# Reshaping a helical minibinder for a DUF4920 protein

The target is a DUF4920 domain-containing protein from Sphingobacteriaceae: MKRNLLYIFFLSLTILSCTDRKKIRLHGFNNFKGVVLGDSVVNNNVRDLSAMLDLVQGGDREKVTIKGRVDNVAKDGANWLTIKLPNNDLMKVNFEDNNFSVPKDIKGKTVVLKGMAKADVLNIAQQKEIAQQIGLSKNAIDSIKSPKRIISFDAKGMVIL

The starting design is a 63-residue minibinder: SEEEKLKEEIRELKDKINDVIDNPKDEPVYKEEDGEPTEEALQGLENAIQFKTFEALELKKKL

Predicted starting complex, target first:
Amino acid sequence: MKRNLLYIFFLSLTILSCTDRKKIRLHGFNNFKGVVLGDSVVNNNVRDLSAMLDLVQGGDREKVTIKGRVDNVAKDGANWLTIKLPNNDLMKVNFEDNNFSVPKDIKGKTVVLKGMAKADVLNIAQQKEIAQQIGLSKNAIDSIKSPKRIISFDAKGMVIL
Amino acid sequence: SEEEKLKEEIRELKDKINDVIDNPKDEPVYKEEDGEPTEEALQGLENAIQFKTFEALELKKKL
């Protein structure tokens, strides 16, 4: 039956096309060379750090993969690090949901991070509370006049390059 | 306590920033300018304050 042969041929072509694209992507983009911690990181949608500055304030967490230089690493068994953003703000990167500890000797190294990013806002009252906690002068506290944007990142995986 | 230690460290950093602003010619280890601190040196102090702020927030969550 000519229609049955054409149907089988068409179905085979469709399946092969989808499979080949997935295989090619996975085969061609599968590897960052470096120390892998947590979930694997695929090199096929790494965004520039400036993308963090474009996050919607107060929005839901957004899945993203970024590449950046480690600014500093938390001490005393805490499991977080900071990355300096292009506007010179620090982004705090947390690893609380992972079964690994961040190495303490990676300050200044380049990493690729896969995870969830969020932009939030500290209002004036929240900033003043923090300033009181850290012992700033009355003049410094009184100089807080506007909200401050905070960007945080929950990392599921990291590659240390 | 850890909280009091962090508060003291942040106060010391703030005092360094104030010293840089008030006495630019007397600051050690700054790139040379006409007695004013370099943008790079001020940025370094501000980043140190931001990092200590994250430490303070983590301690507050534990309390």

The target site has a strand surface bearing Trp80, Thr82, Leu90, Lys92, Lys148 and Ile150, with Asp76 on a nearby loop. It also has a helical region bearing Ile130 and Ile134, followed by a Gly135–Leu136–Ser137 loop. Every target residue discussed is numbered above 63, and every binder residue 63 or below.

All structures and outcomes here are computed, and none has been measured. The starting design has no reliable docked position, and each trial modifies the best design so far.

## Trial 1: E9K

After E9K, the binder shows a large gain in predicted affinity, and the mutation is kept. The complex now has a defined geometry, with Lys9 on the binder's first helix forming a salt bridge to target Asp76. Replacing a carboxylate with an amine plausibly turns repulsion into attraction, though the original arrangement is too uncertain to confirm that.

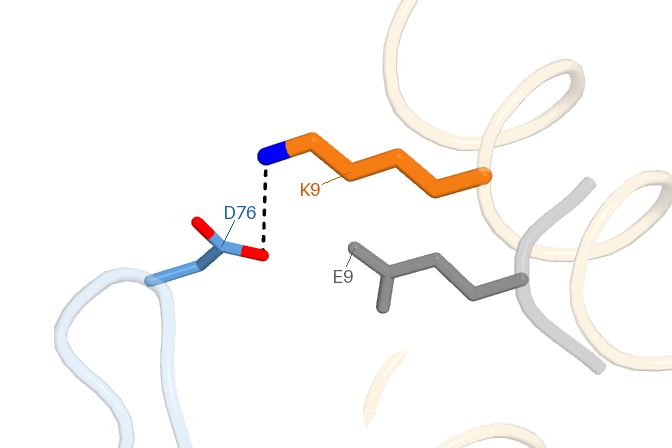
E9K beside target Asp76, with the old binder laid onto the new pose, the old side chain gray, the new one orange and target residues blue. Throughout, dashed lines are the polar contacts of just the one model drawn; the text counts only contacts that most of the models share.

## Trial 2: A56E

The A56E variant is predicted to associate far less readily than the best design so far. Ala56, on the second helix, rests against target Ile134. Glutamate lies against Ile130 and Gln133 instead, and the binder shifts, losing the Lys9 salt bridge and its hold on target Leu136 and Ser137. A long, charged side chain probably fits poorly where a methyl group met a hydrophobic surface.

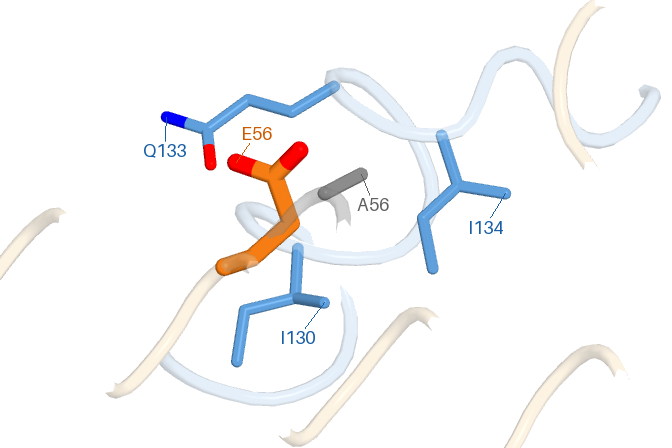
A56E with target Ile130, Gln133 and Ile134, the old binder superposed on the new pose.

## Trial 3: D22S

Once D22S is in the sequence, predicted affinity is much lower. Asp22, on the first helix, only grazes target Asn139, and serine makes no lasting contact. Yet the binder moves, giving up the salt bridge to target Asp76 and Lys14's packing against Gly135 and Leu136. So faint an original contact does not explain so large an effect.

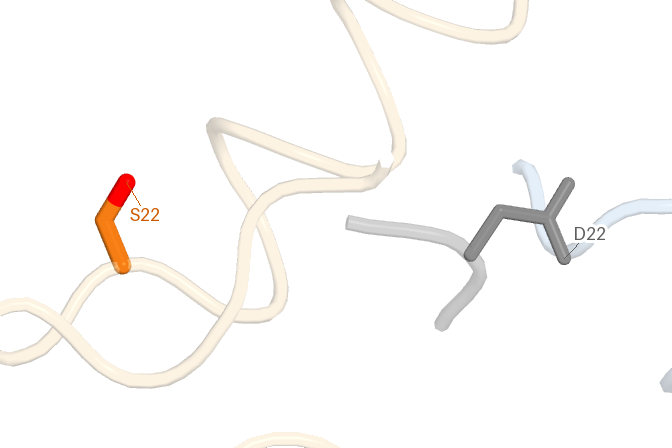
D22S with the old binder laid onto the new pose and no target residue near enough to draw.

## Trial 4: E58G

The E58G variant shows sharply reduced binding in the model. Glu58, on the second helix, lies against target Trp80 and forms a salt bridge with Lys92, whereas glycine hardly reaches Lys92. The binder again slips, losing the same first-helix contacts. The missing charge is a likely cause, and glycine may also loosen the helix.

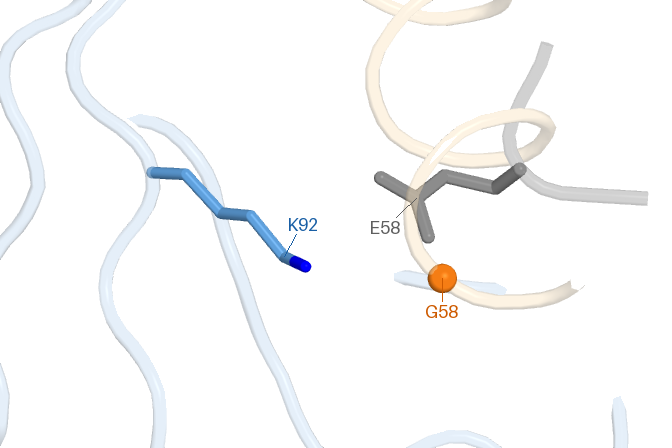
E58G beside target Lys92, the old binder superposed on the new pose.

## Trial 5: K9Y, Q50D, E55W and L57F

With K9Y, Q50D, E55W and L57F together, the complex is predicted to be far less tight and has no dependable geometry. All four original residues touch the target: Lys9 pairs with Asp76, Gln50 hydrogen-bonds to Lys148, Glu55 lies on Trp80, and Leu57 meets Ile130 and Ile134. The blame cannot be assigned to any one mutation.

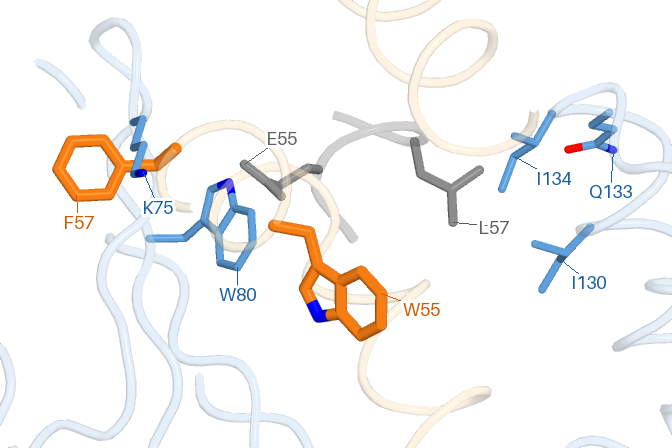
L57F and E55W laid onto the earlier design's pose, near target Lys75, Trp80, Ile130, Gln133 and Ile134.

## Trial 6: F54K

After F54K, the binder suffers a large loss in predicted affinity. Phe54, on the second helix, sits against target Trp80, Thr82 and Lys92, and with lysine there the model finds no convincing placement. The mutation removes an aromatic face and would put a positive charge beside Lys92, both probably costly.

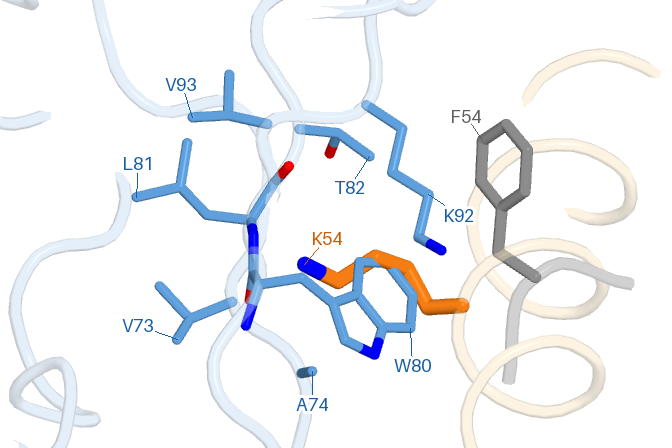
F54K laid onto the earlier design's pose, among target residues including Trp80, Thr82 and Lys92.

## Trial 7: K14S

The K14S variant is predicted to associate more readily, and it becomes the best design so far. Lys14, on the first helix, packs against target Gly135 and Leu136, while serine only brushes these and Ile134. The Lys9 salt bridge and Gln50's packing on target Lys148 also disappear. The contacts do not account for the gain, although a short side chain may be easier to accommodate beside this loop.

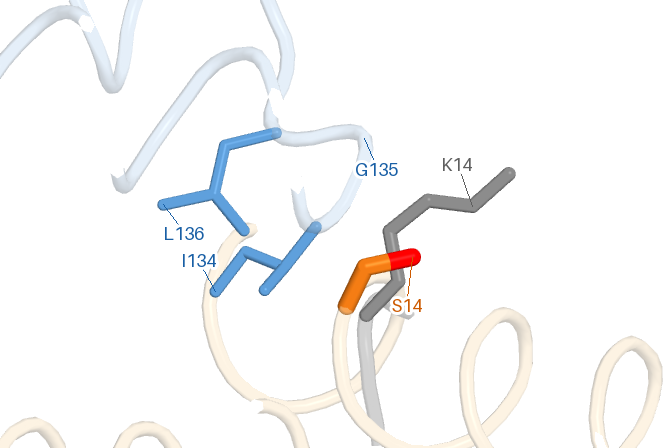
K14S beside target Ile134, Gly135 and Leu136.

## Trial 8: E58S

With E58S in place, predicted affinity is much lower. Serine hydrogen-bonds to target Trp80 and Lys92 but gives up glutamate's packing and salt bridge, and binder Gln43 and Asn47 lose their bonds to the backbone of target Asn88. Since serine and glycine both fare badly, the negative charge seems to supply something a neutral side chain cannot.

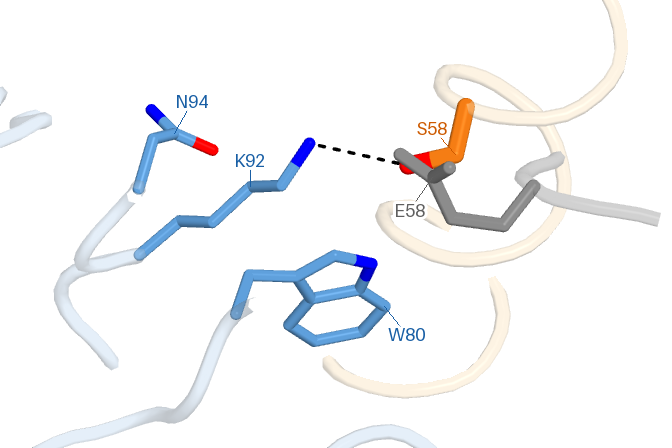
E58S with target Trp80, Lys92 and Asn94.

## Trial 9: I17F

The I17F variant shows reduced binding in the prediction. Both side chains pack against target Leu136 from the first helix, so the ring finds no new partner. Meanwhile binder Leu57 loses target Ile134, and the hydrogen bonds around target Asn88 rearrange. The extra bulk may disturb how the second helix sits.

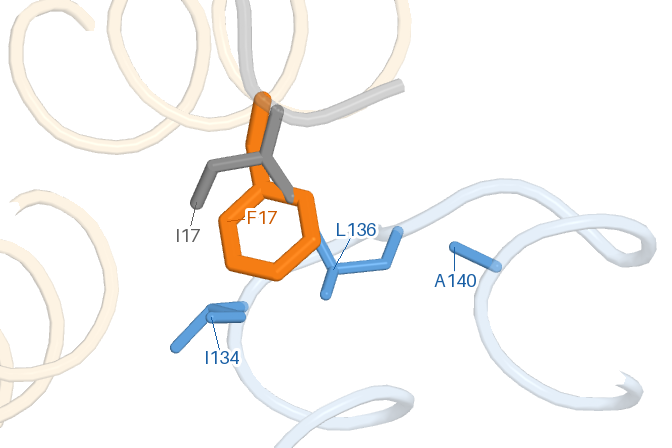
I17F with target Ile134, Leu136 and Ala140.

## Trial 10: L57R

The complex with the L57R variant is predicted to be far less tight. Leu57 spans target Ile130 and Ile134, whereas arginine keeps only Ile130 and the binder shifts. A charged guanidinium group is probably a poor match for this aliphatic patch.

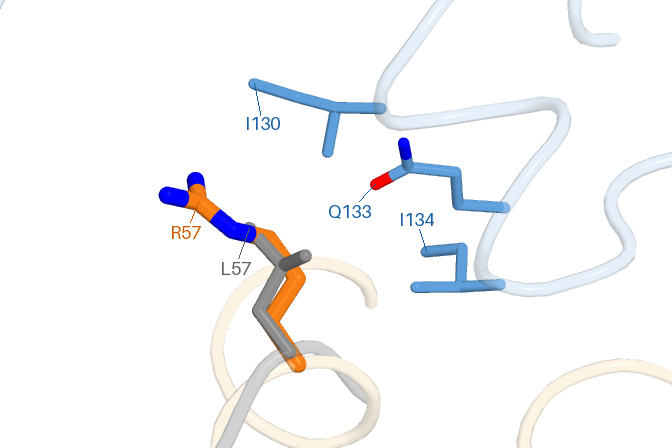
L57R against target Ile130, Gln133 and Ile134.

## Trial 11: F54W

After F54W, the binder gains predicted affinity, and the mutation is carried forward. Tryptophan retains phenylalanine's contacts with target Trp80, Thr82 and Lys92 and extends to Leu90 and Ile150. A close approach between binder Lys61 and target Lys92 also goes away. The broader ring seems to cover the strand surface more fully, which fits with the poor result for lysine here.

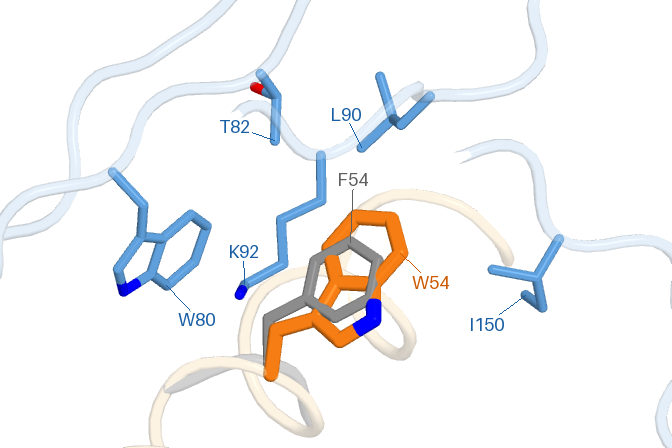
F54W among target Trp80, Thr82, Leu90, Lys92 and Ile150.

## Trial 12: N18D, A48L, F51I and E58D

The variant combining N18D, A48L, F51I and E58D is predicted to associate more readily, and all four mutations are kept. Asp18 preserves asparagine's packing on target Leu136 and Ser137 and its hydrogen bonds to Ser137. Leu48, like alanine, has no steady partner. Ile51 stays on target Asn72 but trades Trp80 and Thr82 for Leu90, which binder Trp54 no longer touches.

Asp58 gives up the salt bridge to target Lys92, instead packing on Ala78 and hydrogen-bonding to Trp80, so that bridge is dispensable in this setting. Binder Leu59 and Lys62 now reach target Asp76, though Lys52 comes near the like-charged target Lys75. No single mutation can be credited with the gain.

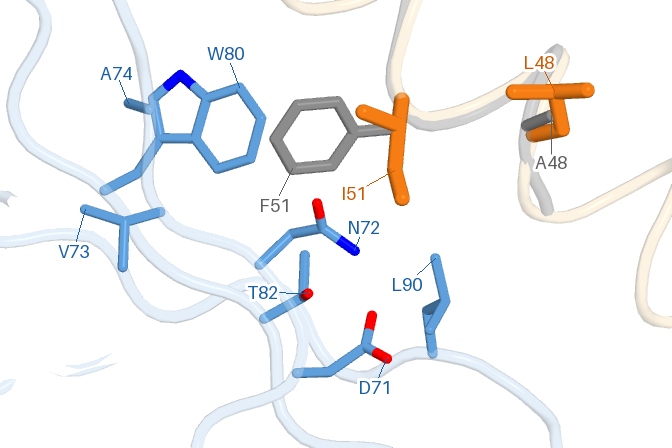
F51I and A48L near target residues including Asn72, Trp80, Thr82 and Leu90.

## Trial 13: S14K, W54K, A56V and D58E

Once S14K, W54K, A56V and D58E are in the sequence, predicted affinity is far lower and the docking becomes uncertain. Two mutations restore earlier residues, valine enlarges the side chain facing target Ile134, and lysine displaces the ring from the strand surface. W54K is the leading suspect, since lysine alone had a similar effect in trial 6, but the others may contribute.

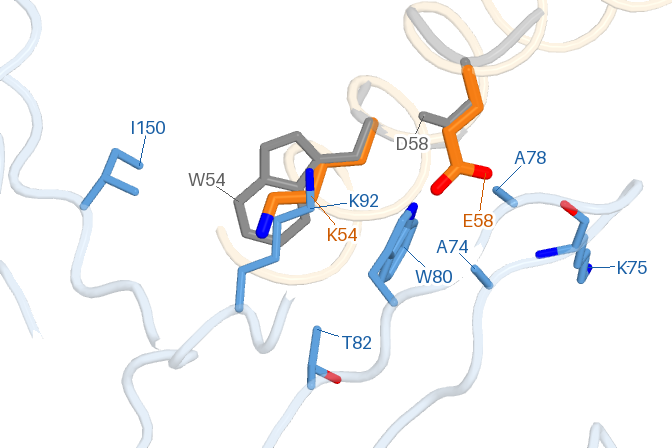
W54K and D58E laid onto the earlier design's pose, near target Ala78, Trp80, Thr82, Lys92 and Ile150.

## Trial 14: I10L

The I10L variant shows essentially unchanged binding in the model and is not adopted. Either isomer, on the first helix, just skims target Ile134. Binder Leu59 loses target Asp76, and Lys60 loses its hydrogen bond to the backbone of target Gln133, at little apparent cost.

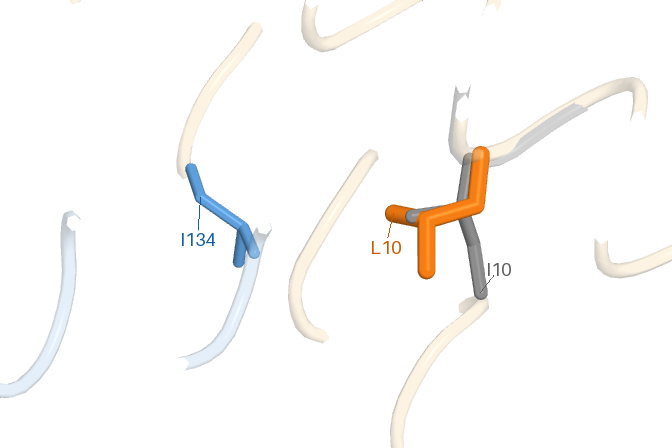
I10L beside target Ile134.

## Trial 15: I10W

The complex with the I10W variant is predicted to be less tight. Tryptophan makes more contact than isoleucine, packing on target Ile134 and Gly135 and hydrogen-bonding to the Ile134 backbone. The Leu59 and Lys60 contacts vanish, but they also did with leucine, so the contacts leave this decline unexplained.

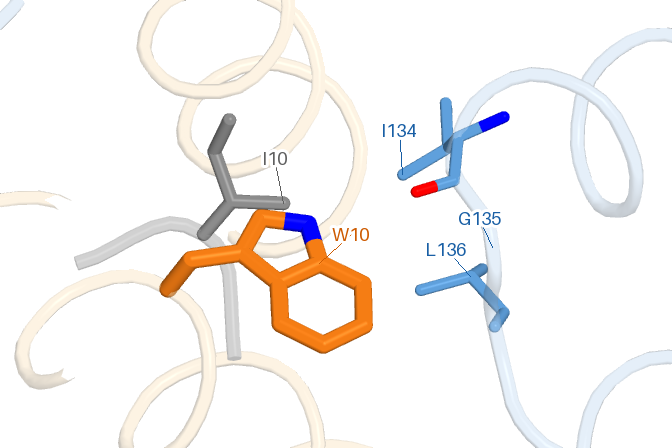
I10W with target Ile134, Gly135 and Leu136.

## Trial 16: E46A

After E46A, the binder loses predicted affinity. Glu46, on the second helix, forms a salt bridge with target Lys148, which alanine scarcely reaches. Binder Asp18 also loses much of its hold on target Leu136 and Ser137, despite new packing by Ile21 and Lys60. The charge pair may help seat the whole binder.

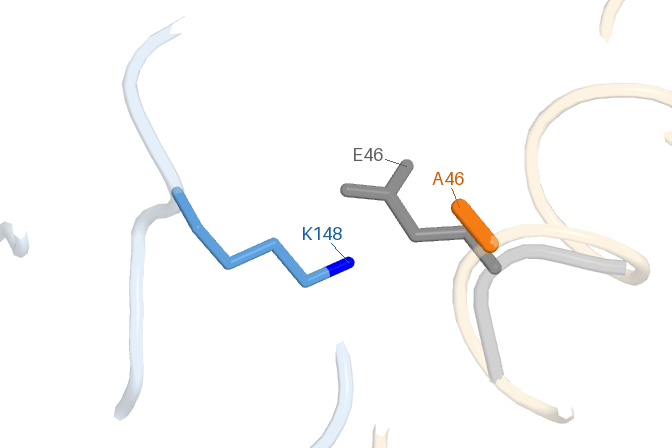
E46A beside target Lys148.

## Trial 17: L57I

The L57I variant is predicted to associate about as readily as the best design so far, and leucine stays. Isoleucine keeps target Ile130 and lets go of Ile134. Arginine lost that same contact with a far worse result, which suggests that nonpolar character matters more here than touching both residues.

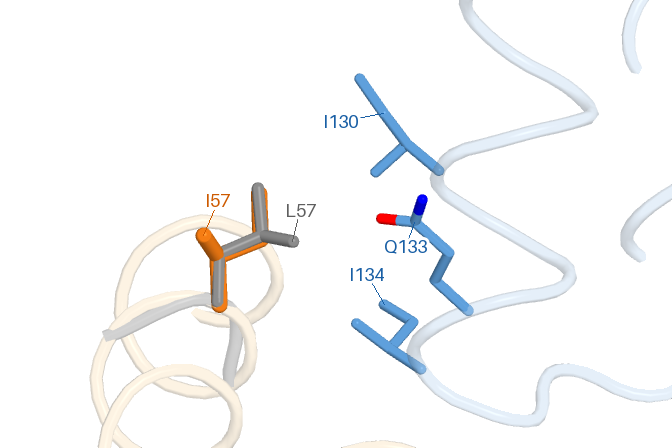
L57I with target Ile130, Gln133 and Ile134.

## Trial 18: A56L

With A56L in the sequence, predicted affinity is lower. Leucine packs on target Ile134 as alanine does, and binder Lys60 joins it there, but Leu57 comes off target Ile130. Taken with glutamate's result, this suggests that room is limited even for a hydrophobic side chain.

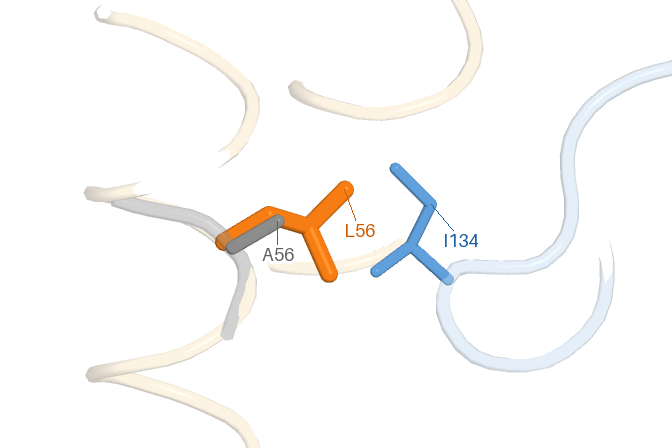
A56L against target Ile134.

## Trial 19: I51L

The I51L variant shows roughly unchanged predicted binding and is not retained. Leucine keeps target Asn72 and Leu90 and adds Trp80. Binder Trp54 regains target Leu90, while Gln50 loses its packing on target Lys148. These small exchanges appear to balance.

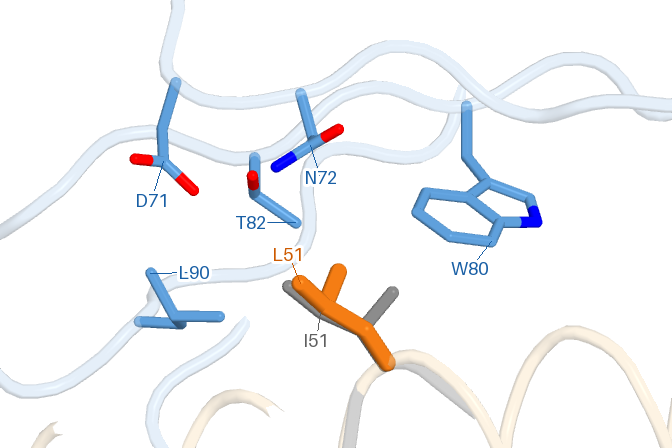
I51L among target Asp71, Asn72, Trp80, Thr82 and Leu90.

## The final design

The best design overall comes from trial 12 and carries E9K, K14S, N18D, A48L, F51I, F54W and E58D. It is predicted to bind far better than the start, with a confidently modelled interface that again includes the salt bridge from Lys9 to target Asp76.

Its sequence is: SEEEKLKEKIRELSDKIDDVIDNPKDEPVYKEEDGEPTEEALQGLENLIQIKTWEALDLKKKL

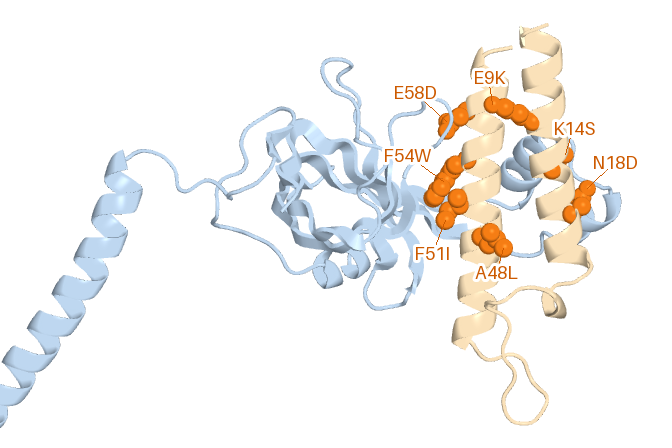
The final complex, with the target pale blue, the binder pale orange and side chains that differ from the start as orange spheres.

## What this target wants from a binder

The predictions favor a second helix with a large aromatic at position 54, best of all tryptophan, over target Trp80, Thr82, Lys92 and Ile150. Aliphatic side chains flank it, with isoleucine or leucine serving equally at 51, by target Asn72 and Leu90, and at 57, by Ile130. Position 56 does best with alanine against target Ile134.

Around this core, the models prefer glutamate at 46 for target Lys148, an acidic residue at 58 beside Trp80, and lysine at 9 for Asp76. Along the target's Gly135–Ser137 loop, they favor serine over lysine at 14, isoleucine at 17, and aspartate or asparagine at 18 to hydrogen-bond with Ser137. Asp22 is worth keeping, and in the final model it hydrogen-bonds to target Asn139.

The predictions argue against lysine at 54, arginine at 57, larger side chains at 56, aromatic bulk at 10 or 17, and small neutral residues at 22, 46 or 58. An added contact is no guarantee of better predicted binding, so each mutation is best judged by how both helices sit afterwards.